User: An aspartate sits beside a row of leucines on a helix of this target, a putative zinc finger/helix-turn-helix protein of the YgiT family from Eubacteriales. The binder is a nanobody, numbered sequentially.

Target: MRKITFDKNLRNLRKMYGMSMSDLGKIINVSKQSISKYENGCYPSFHIVTSIAEYFNYSLDDLVYGDIESDPDKDSLKFLNFLDQKLDVLKKEVNLFNKEINLKIDDAKREIFKSVEIKDTNSK

Starting binder: QVQLQESGGGLVQPGGSLRLSCIASGRTSSIGVMGWFRQVPGKERTFVSGIGWSTGITYYVNSVKGRFTISRDRAKNTVYLQMNSLKPEDTAVYYCAAVDKYTNQEYWGQGTQVTVSS

This is the structural model for those sequences.
């Protein structure tokens, strides 16, 4: 039977990503105390395990049974993969927001030009 | 599956330069990051540099900062490592690595020898 290493792996992932227990708790919607318990051998519900795996882009197998090191150099590509994805999502969200703002500006310009044209026609 | 092929290794004098290349093939659309590791015989493989495939964010181990430059060409599915001001301590087998965007599955090349010697 494979040894469960989830508690060590969670601690190492959290530290690798520079997160406090409070930071991680906010992300997966549990208390700081719950994170502390999970990192010390109190296994969370399956839903919480899957939320953690999804957030860090780890398979359940690697998270539960793997050997995740706290040394940033050994896991630096996986951390960079995480960063690249978060930055890419943010970039896309900013681009969509900019497009939305420009559409609203264009709409406002059209309404102003309509108002000016109507006034010019009526001033006669 | 992703297959990785390194090239550009060789013998160079101290202070010299080499440029490593790594071409990815197969299911390359799922690549999240690529990078380089190196290994001296009898020691563990160690991280050198990496680059995020989407944004181009880079990271370097301290011992190579200012001397090595990682870059990517997404159209050619290729990552490069420009190695300048080479030192005997840089002598190692250099491995290209890639990590799957969503699963963190690791893919490795076969390695290319870099020897820095008089």
């Amino acid at each position: 039977m494979r040894k469960i290493t989830f508690d060590k792996n969670l601690r190492n992932l959290r530290k690798m990503y520079g997160m406090s227990m409070s930071d991680l708790g906010k992300i997966i919607n549990v208390s700081k105390q719950s994170i502390s318990k999970y990192e010390n051998g109190c296994y969370p519900s399956f839903h919480i395990v899957t939320s953690i795996a999804e957030y860090f882009n780890y398979s359940l197998d690697d998270l539960v049974y793997g050997d995740i090191e706290s040394d940033p150099d050994k896991d630096s590509l996986k951390f960079l993969n995480f960063l690249d994805q978060k930055l890419d999502v943010l970039k896309k969200e900013v681009n969509l927001f900019n497009k939305e703002i420009n559409l609203k500006i264009d709409d406002a310009k059209r309404e102003i030009f309509k108002s000016v044209e109507i006034k010019d026609t009526n001033s006669k | 599956q992703v297959q990785l092929q390194e090239s550009g290794g060789g013998l160079v004098q101290p202070g010299g330069s080499l440029r490593l290349s790594c071409i990815a093939s197969g299911r390359t659309s799922s690549i999240g990051v690529m990078g380089w590791f190196r290994q001296v015989p009898g020691k563990e493989r160690t991280f050198v540099s990496g680059i995020g495939w989407s944004t181009g964010i880079t990271y370097y181990v301290n011992s190579v900062k200012g001397r090595f430059t990682i870059s990517r060409d997404r159209a050619k599915n290729t990552v490069y490592l420009q190695m300048n001001s080479l030192k005997p301590e840089d002598t190692a087998v250099y491995y290209c690595a890639a990590v799957d965007k969503y699963t963190n599955q690791e893919y490795w090349g076969q390695g290319t020898q870099v020897t820095v010697s008089s």

What kind of evidence do we have?

Reply: Every structure and every effect on binding here is computed, not measured. Each variant is built on the best design so far, called the template, and compared with it.

User: The binder's Val33, in CDR1, rests against target Leu77, Leu80 and Asn81. Is Val33Ile a gain-of-binding variant?

Reply: No, it is predicted to lose binding, and no reliable pose emerges. There may be no room for the extra carbon.

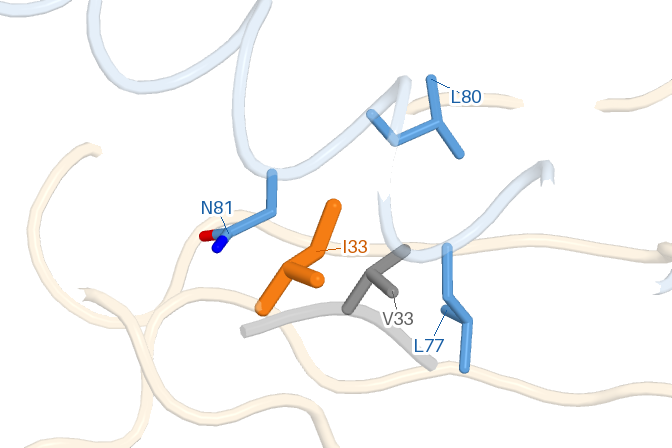
Val33Ile near target Leu77, Leu80 and Asn81, with the old side chain gray, the new one orange and target residues blue. The close-ups each come from a single predicted structure, whose polar contacts are dashed; the text follows the consensus of the predictions, so the two can differ.

User: Tyr102 in CDR3 only grazes target Asn57. How does Tyr102Asn stack up against the template?

Reply: Behind it in predicted binding, with an uncertain pose. So faint a contact doesn't explain the loss.

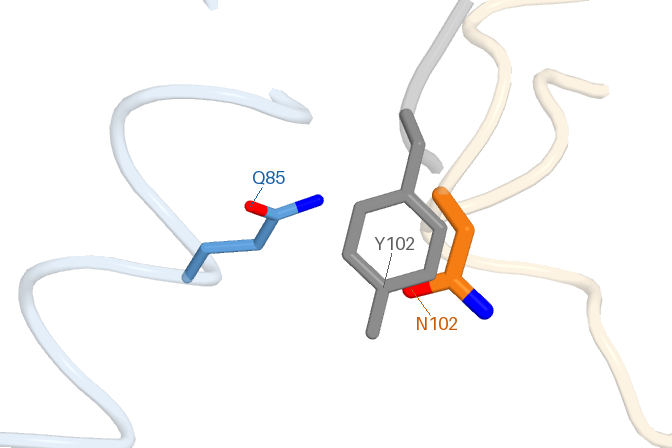
Tyr102Asn near target Gln85.

User: Val99 in CDR3 leans on target Leu77 and Asn81. Before I order Val99Trp, does it hurt binding?

Reply: Yes, predicted binding suffers badly. The complex doesn't settle, probably because an indole cannot fit the valine's space.

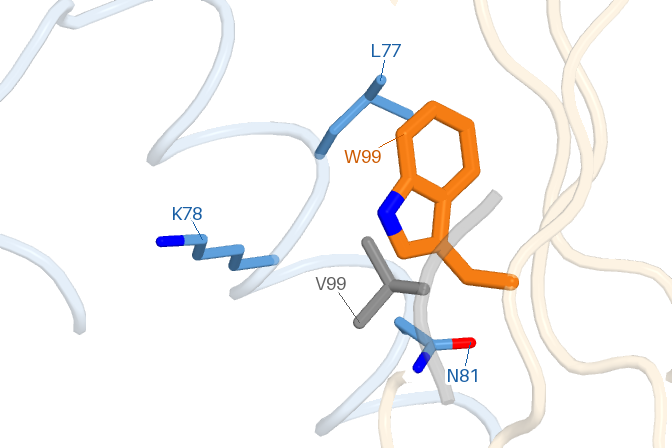
Val99Trp near target Leu77, Lys78 and Asn81.

User: Gly35 in CDR1 brushes target Leu77, while Tyr102 and Thr103 brush target Asn57. Is Gly35Leu+Tyr102Asn+Thr103Ile a downgrade?

Reply: Yes, a large predicted downgrade, without a dependable pose. Tyr102Asn already costs something alone, and leucine may add crowding.

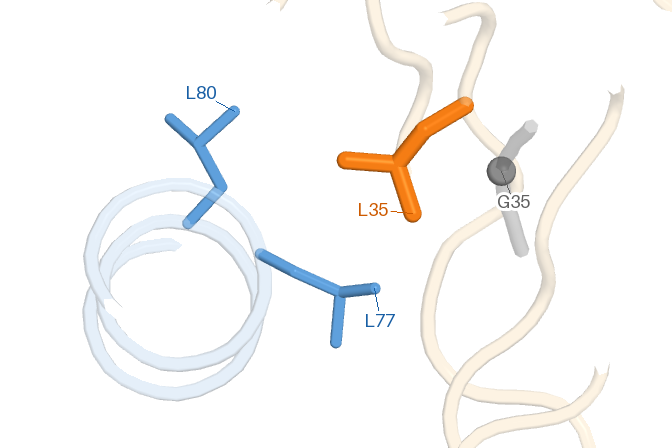
Gly35Leu near target Leu77 and Leu80.

User: Asn104 in CDR3 hydrogen-bonds to target Asn81 and the Asn57 backbone, and touches Lys78. Asn104Lys: good idea or bad?

Reply: Bad idea; predicted binding drops steeply and the pose becomes unclear. Lysine likely cannot replace the short amide's bonds, and it brings positive charge beside target Lys78.

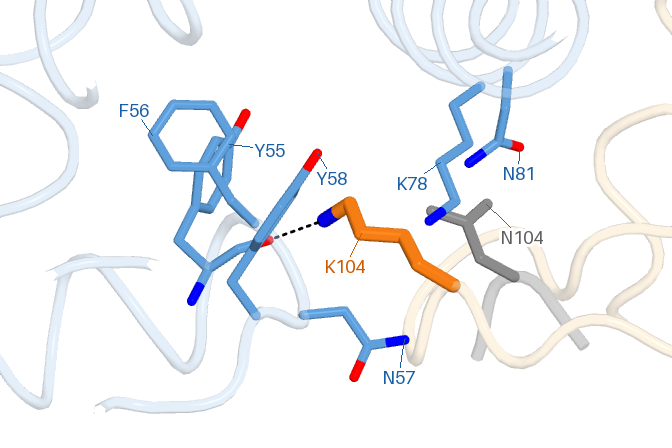
Asn104Lys near target Asn57, Lys78 and Asn81.

User: Gly32 in CDR1 skims target Asn81 and Asp84. In CDR2, Ile51 skims target Leu80, and Thr55 hydrogen-bonds to Asp84 and contacts Leu87 and Asp88. Does Gly32Asp+Ile51Leu+Thr55His improve affinity?

Reply: No, predicted affinity falls sharply, with no trustworthy pose. An acid near target Asp84 or a ring at binder position 55 could be responsible.

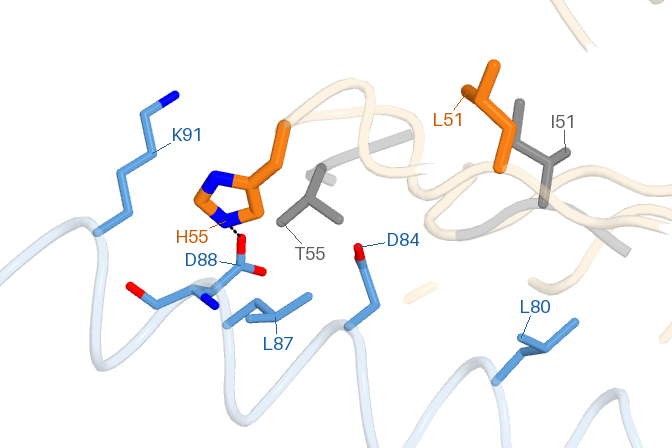
Thr55His and Ile51Leu near target Leu80, Asp84, Leu87 and Asp88.

User: Gly52 in CDR2 lightly touches target Leu80 and Asp84, as Tyr102 does Asn57. Does Gly52Arg+Tyr102Asn count as a gain?

Reply: No, it is a large predicted loss with no clear placement. Arginine may be too bulky here, though Tyr102Asn shares suspicion.

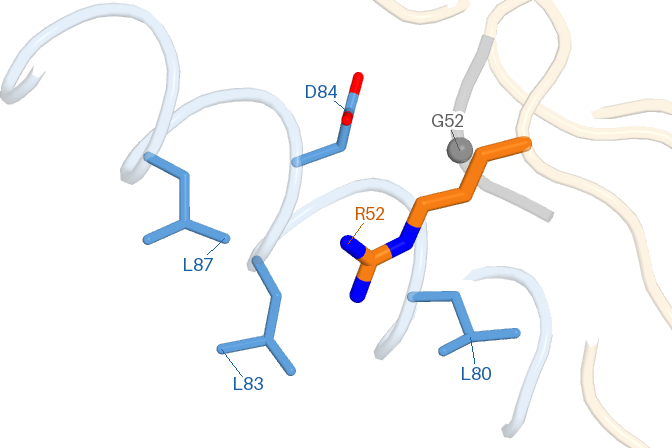
Gly52Arg near target Leu80, Leu83, Asp84 and Leu87.

User: Ile51 and Trp53 in CDR2 just reach target Leu80 and Asp84, respectively. How does Ile51Leu+Trp53Thr compare?

Reply: Roughly level in the prediction, so the template stays. Leu51 has no lasting contact, Thr53 still grazes target Asp84, and binder Tyr59 trades target Ser76 for Leu83. Both edited side chains seem peripheral.

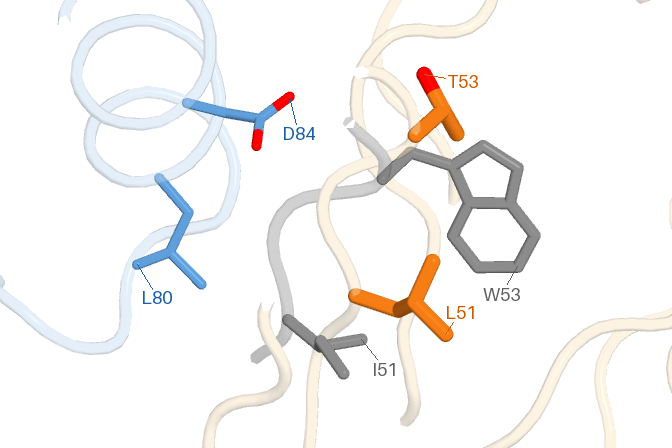
Trp53Thr and Ile51Leu near target Leu80 and Asp84.

User: Ser54 and Thr55 each hydrogen-bond to target Asp84 through backbone and side chain. Both touch target Asp88, and Thr55 also Leu87. Before I order Ser54Thr+Thr55Leu, does it hurt?

Reply: No, it is predicted to help and becomes the template. The side-chain bonds go, but the backbone bonds remain, and Leu55 lies against target Asp84, Leu87 and Asp88. Binder Asn104 gains a backbone bond with target Asn57 and Thr103 reaches target Ser59, while binder Ile57 and Tyr59 shed contacts. Leucine against leucine may outweigh the lost bonds, though neither edit is isolated.

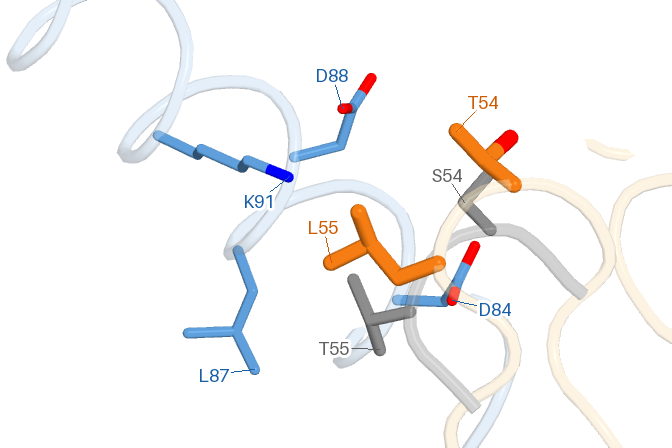
Thr55Leu and Ser54Thr near target Asp84, Leu87, Asp88 and Lys91.

User: Starting from that Leu55, against target Asp84, Leu87 and Asp88, is Leu55Tyr a downgrade?

Reply: Yes, a severe predicted one, with no reliable pose. The rigid ring is probably too large.

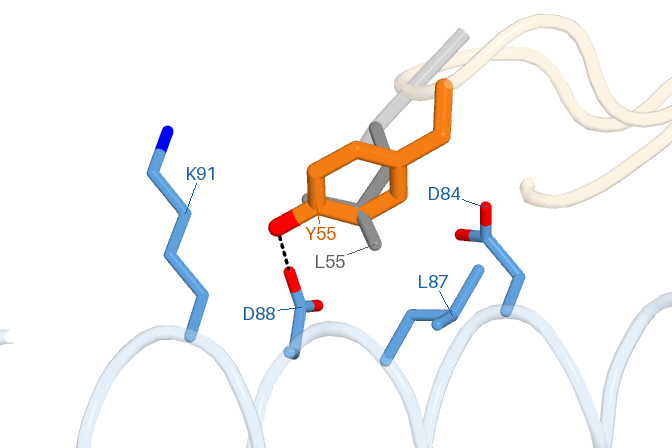
Leu55Tyr near target Asp84, Leu87, Asp88 and Lys91.

User: Ile51 and Gly52 skim target Leu80, Gly52 also Asp84, and Thr103 meets target Ser59. Ile51Leu+Gly52His+Thr103Gln: good idea or bad?

Reply: Bad idea; modelled binding plunges and the pose is unresolved. Ile51Leu appears in a neutral variant, so the others are likelier causes, perhaps bulk at position 52 again.

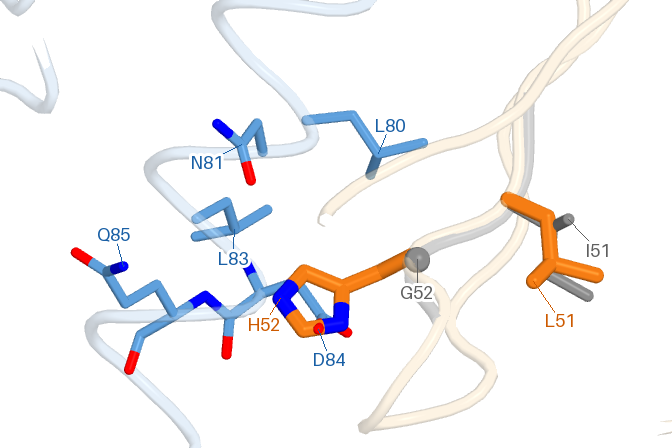
Gly52His and Ile51Leu, overlaid on the template's pose, near target Leu80 and Asp84.

User: Gly35 brushes target Leu77, binder Ile57 in CDR2 contacts target Leu80, and the Lys101 backbone in CDR3 bonds to target Asn81 and Gln85. Does Gly35Ser+Ile57Asp+Lys101Asp improve affinity?

Reply: No, expected affinity drops greatly, with no convincing pose. Two new acids may suit a helix bearing leucines and aspartates poorly, but the edits can't be separated.

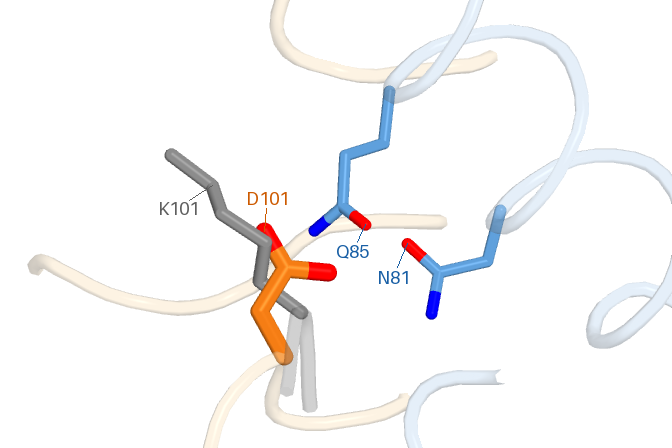
Lys101Asp, overlaid on the template's pose, near target Asn81 and Gln85.

User: Gly50 in CDR2 grazes target Leu77 and Leu80, Lys101 has those backbone bonds, and Glu106 in CDR3 forms a salt bridge with target Lys78. Is Gly50Asn+Lys101Asn+Glu106Lys a gain?

Reply: No, it loses heavily in the prediction and finds no firm pose. Turning the salt bridge into repulsion is one plausible cause.

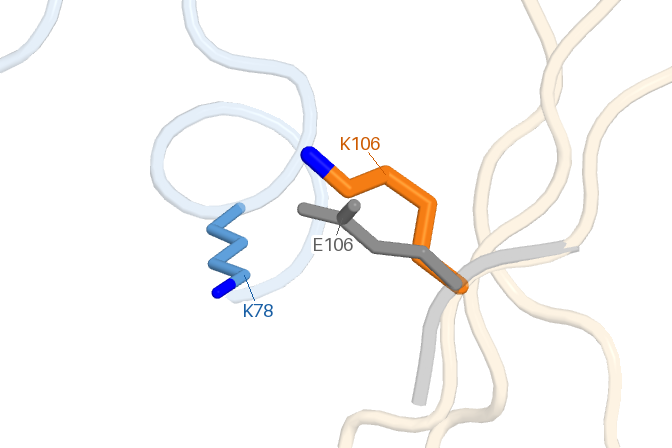
Glu106Lys, overlaid on the template's pose, near target Lys78.

User: Leu55 touches target Leu87 and both Asp84 and Asp88. How does Leu55Arg stack up?

Reply: Far behind in predicted binding, with a doubtful pose. Despite the nearby acids, this spot seems to prefer compact nonpolar packing to a long charged chain.

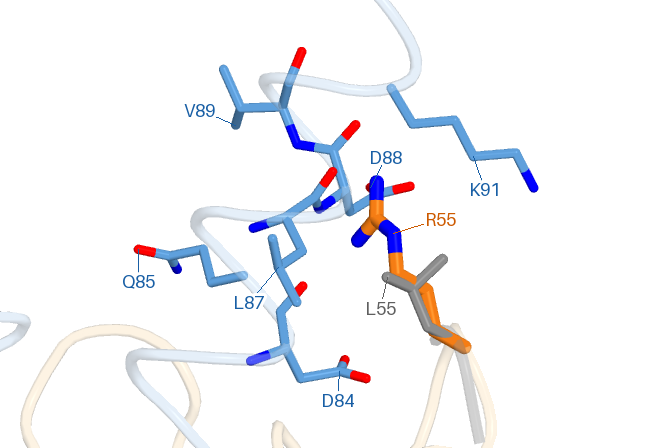
Leu55Arg, overlaid on the template's pose, near target Asp84, Leu87, Asp88 and Lys91.

User: Val33 still sits against target Leu77, Leu80 and Asn81. Before I order Val33Thr, does it hurt?

Reply: No, it helps in the prediction and is carried forward. Thr33 hydrogen-bonds to the target's Leu77 backbone and keeps touching Leu80 and Asn81, while binder Val99 gains target Lys78. Threonine apparently adds a bond without the extra bulk of isoleucine.

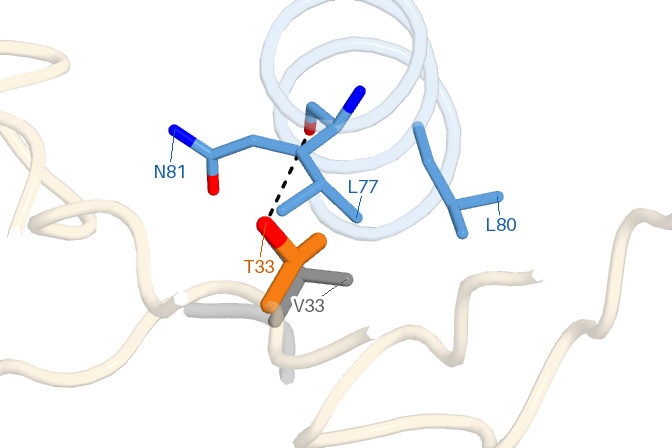
Val33Thr near target Leu77, Leu80 and Asn81.

User: Leu55 contacts target Asp84, Leu87 and Asp88; Asn104 bonds to target Asn57 and Asn81 and touches Tyr58 and Lys78. Is Leu55Gln+Asn104Leu a downgrade?

Reply: Yes, a large predicted downgrade. Gln55 keeps its contacts and adds a hydrogen bond to target Asp88, but Leu104 merely touches target Tyr58 and Lys78, and binder Asp100 loses its backbone bond to target Asn81. Losing the Asn104 network is the likelier cause, though Gln55 may contribute.

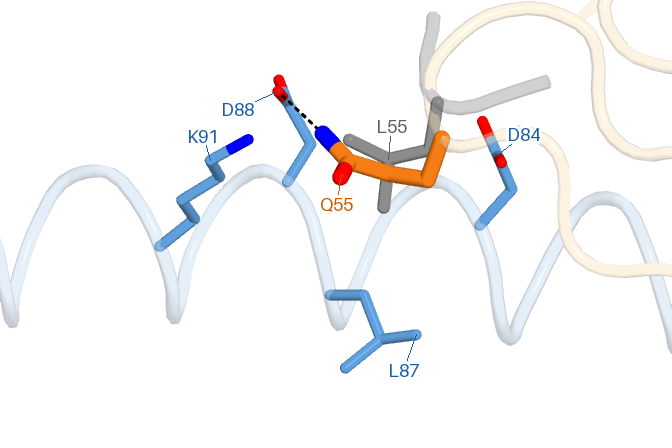
Leu55Gln near target Asp84, Leu87, Asp88 and Lys91.

User: Thr54 has a backbone bond to target Asp84 and touches Asp88, the Lys101 backbone bonds to target Asn81 and Gln85, and Thr103 meets target Ser59. Thr54Arg+Lys101Tyr+Thr103Ile: good idea or bad?

Reply: Good idea; predicted affinity rises, making this the template. Arg54 and Tyr101 retain those contacts, and Ile103 adds target Tyr58. Binder Phe47 picks up target Asp73, while binder Ile57 loses Leu87. Extra nonpolar packing or positive charge near the aspartates may help, but no edit earns sole credit.

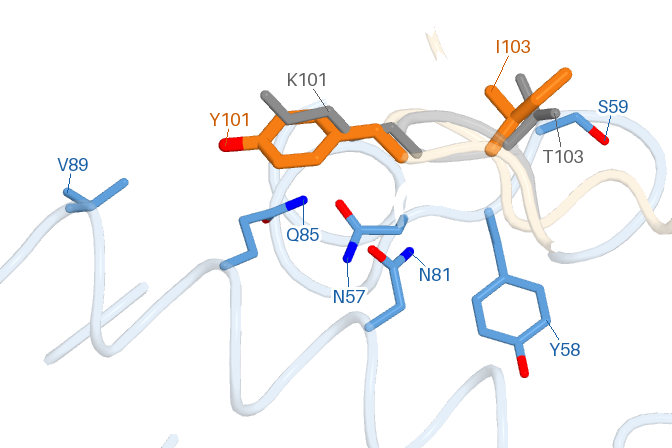
Lys101Tyr and Thr103Ile near target Tyr58, Ser59, Asn81 and Gln85.

User: Which design is best overall?

Reply: That one, with Val33Thr+Ser54Arg+Thr55Leu+Lys101Tyr+Thr103Ile relative to the start. It is predicted to bind far better, with a confidently modelled interface.

Final binder: QVQLQESGGGLVQPGGSLRLSCIASGRTSSIGTMGWFRQVPGKERTFVSGIGWRLGITYYVNSVKGRFTISRDRAKNTVYLQMNSLKPEDTAVYYCAAVDYYINQEYWGQGTQVTVSS

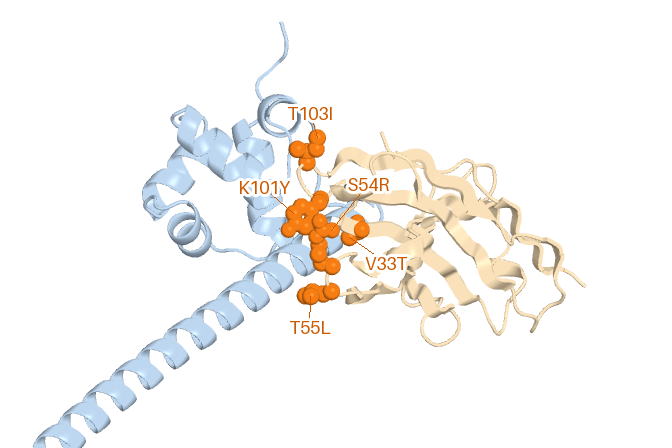
The final complex, target pale blue and binder pale orange, with side chains that differ from the start as orange spheres.

User: What does this target want from a binder?

Reply: The predictions favor nonpolar cover for target Leu77, Leu80, Leu83 and Leu87, supplied by binder Phe37, Phe47, Leu55, Ile57 and Val99, with a small hydrogen-bonding threonine at 33. The binder's backbone holds target Asp84 through positions 54 to 56, and Asn81 and Gln85 through 100 and 101, which may explain why 54 and 101 accept quite different side chains. Binder Asn104 links target Asn57 and Asn81 with its short amide, Ile103 rests on target Tyr58, and Glu44 and Glu106 pair with target Lys74 and Lys78.

The predictions disfavor extra bulk at binder positions 33 and 99, tyrosine or arginine at 55, asparagine at 102, and replacing Asn104. More tentatively, since these edits only come in combinations, they argue against enlarging the glycines at 32, 35, 50 and 52, adding acids at 57 and 101, or reversing the charge at 106.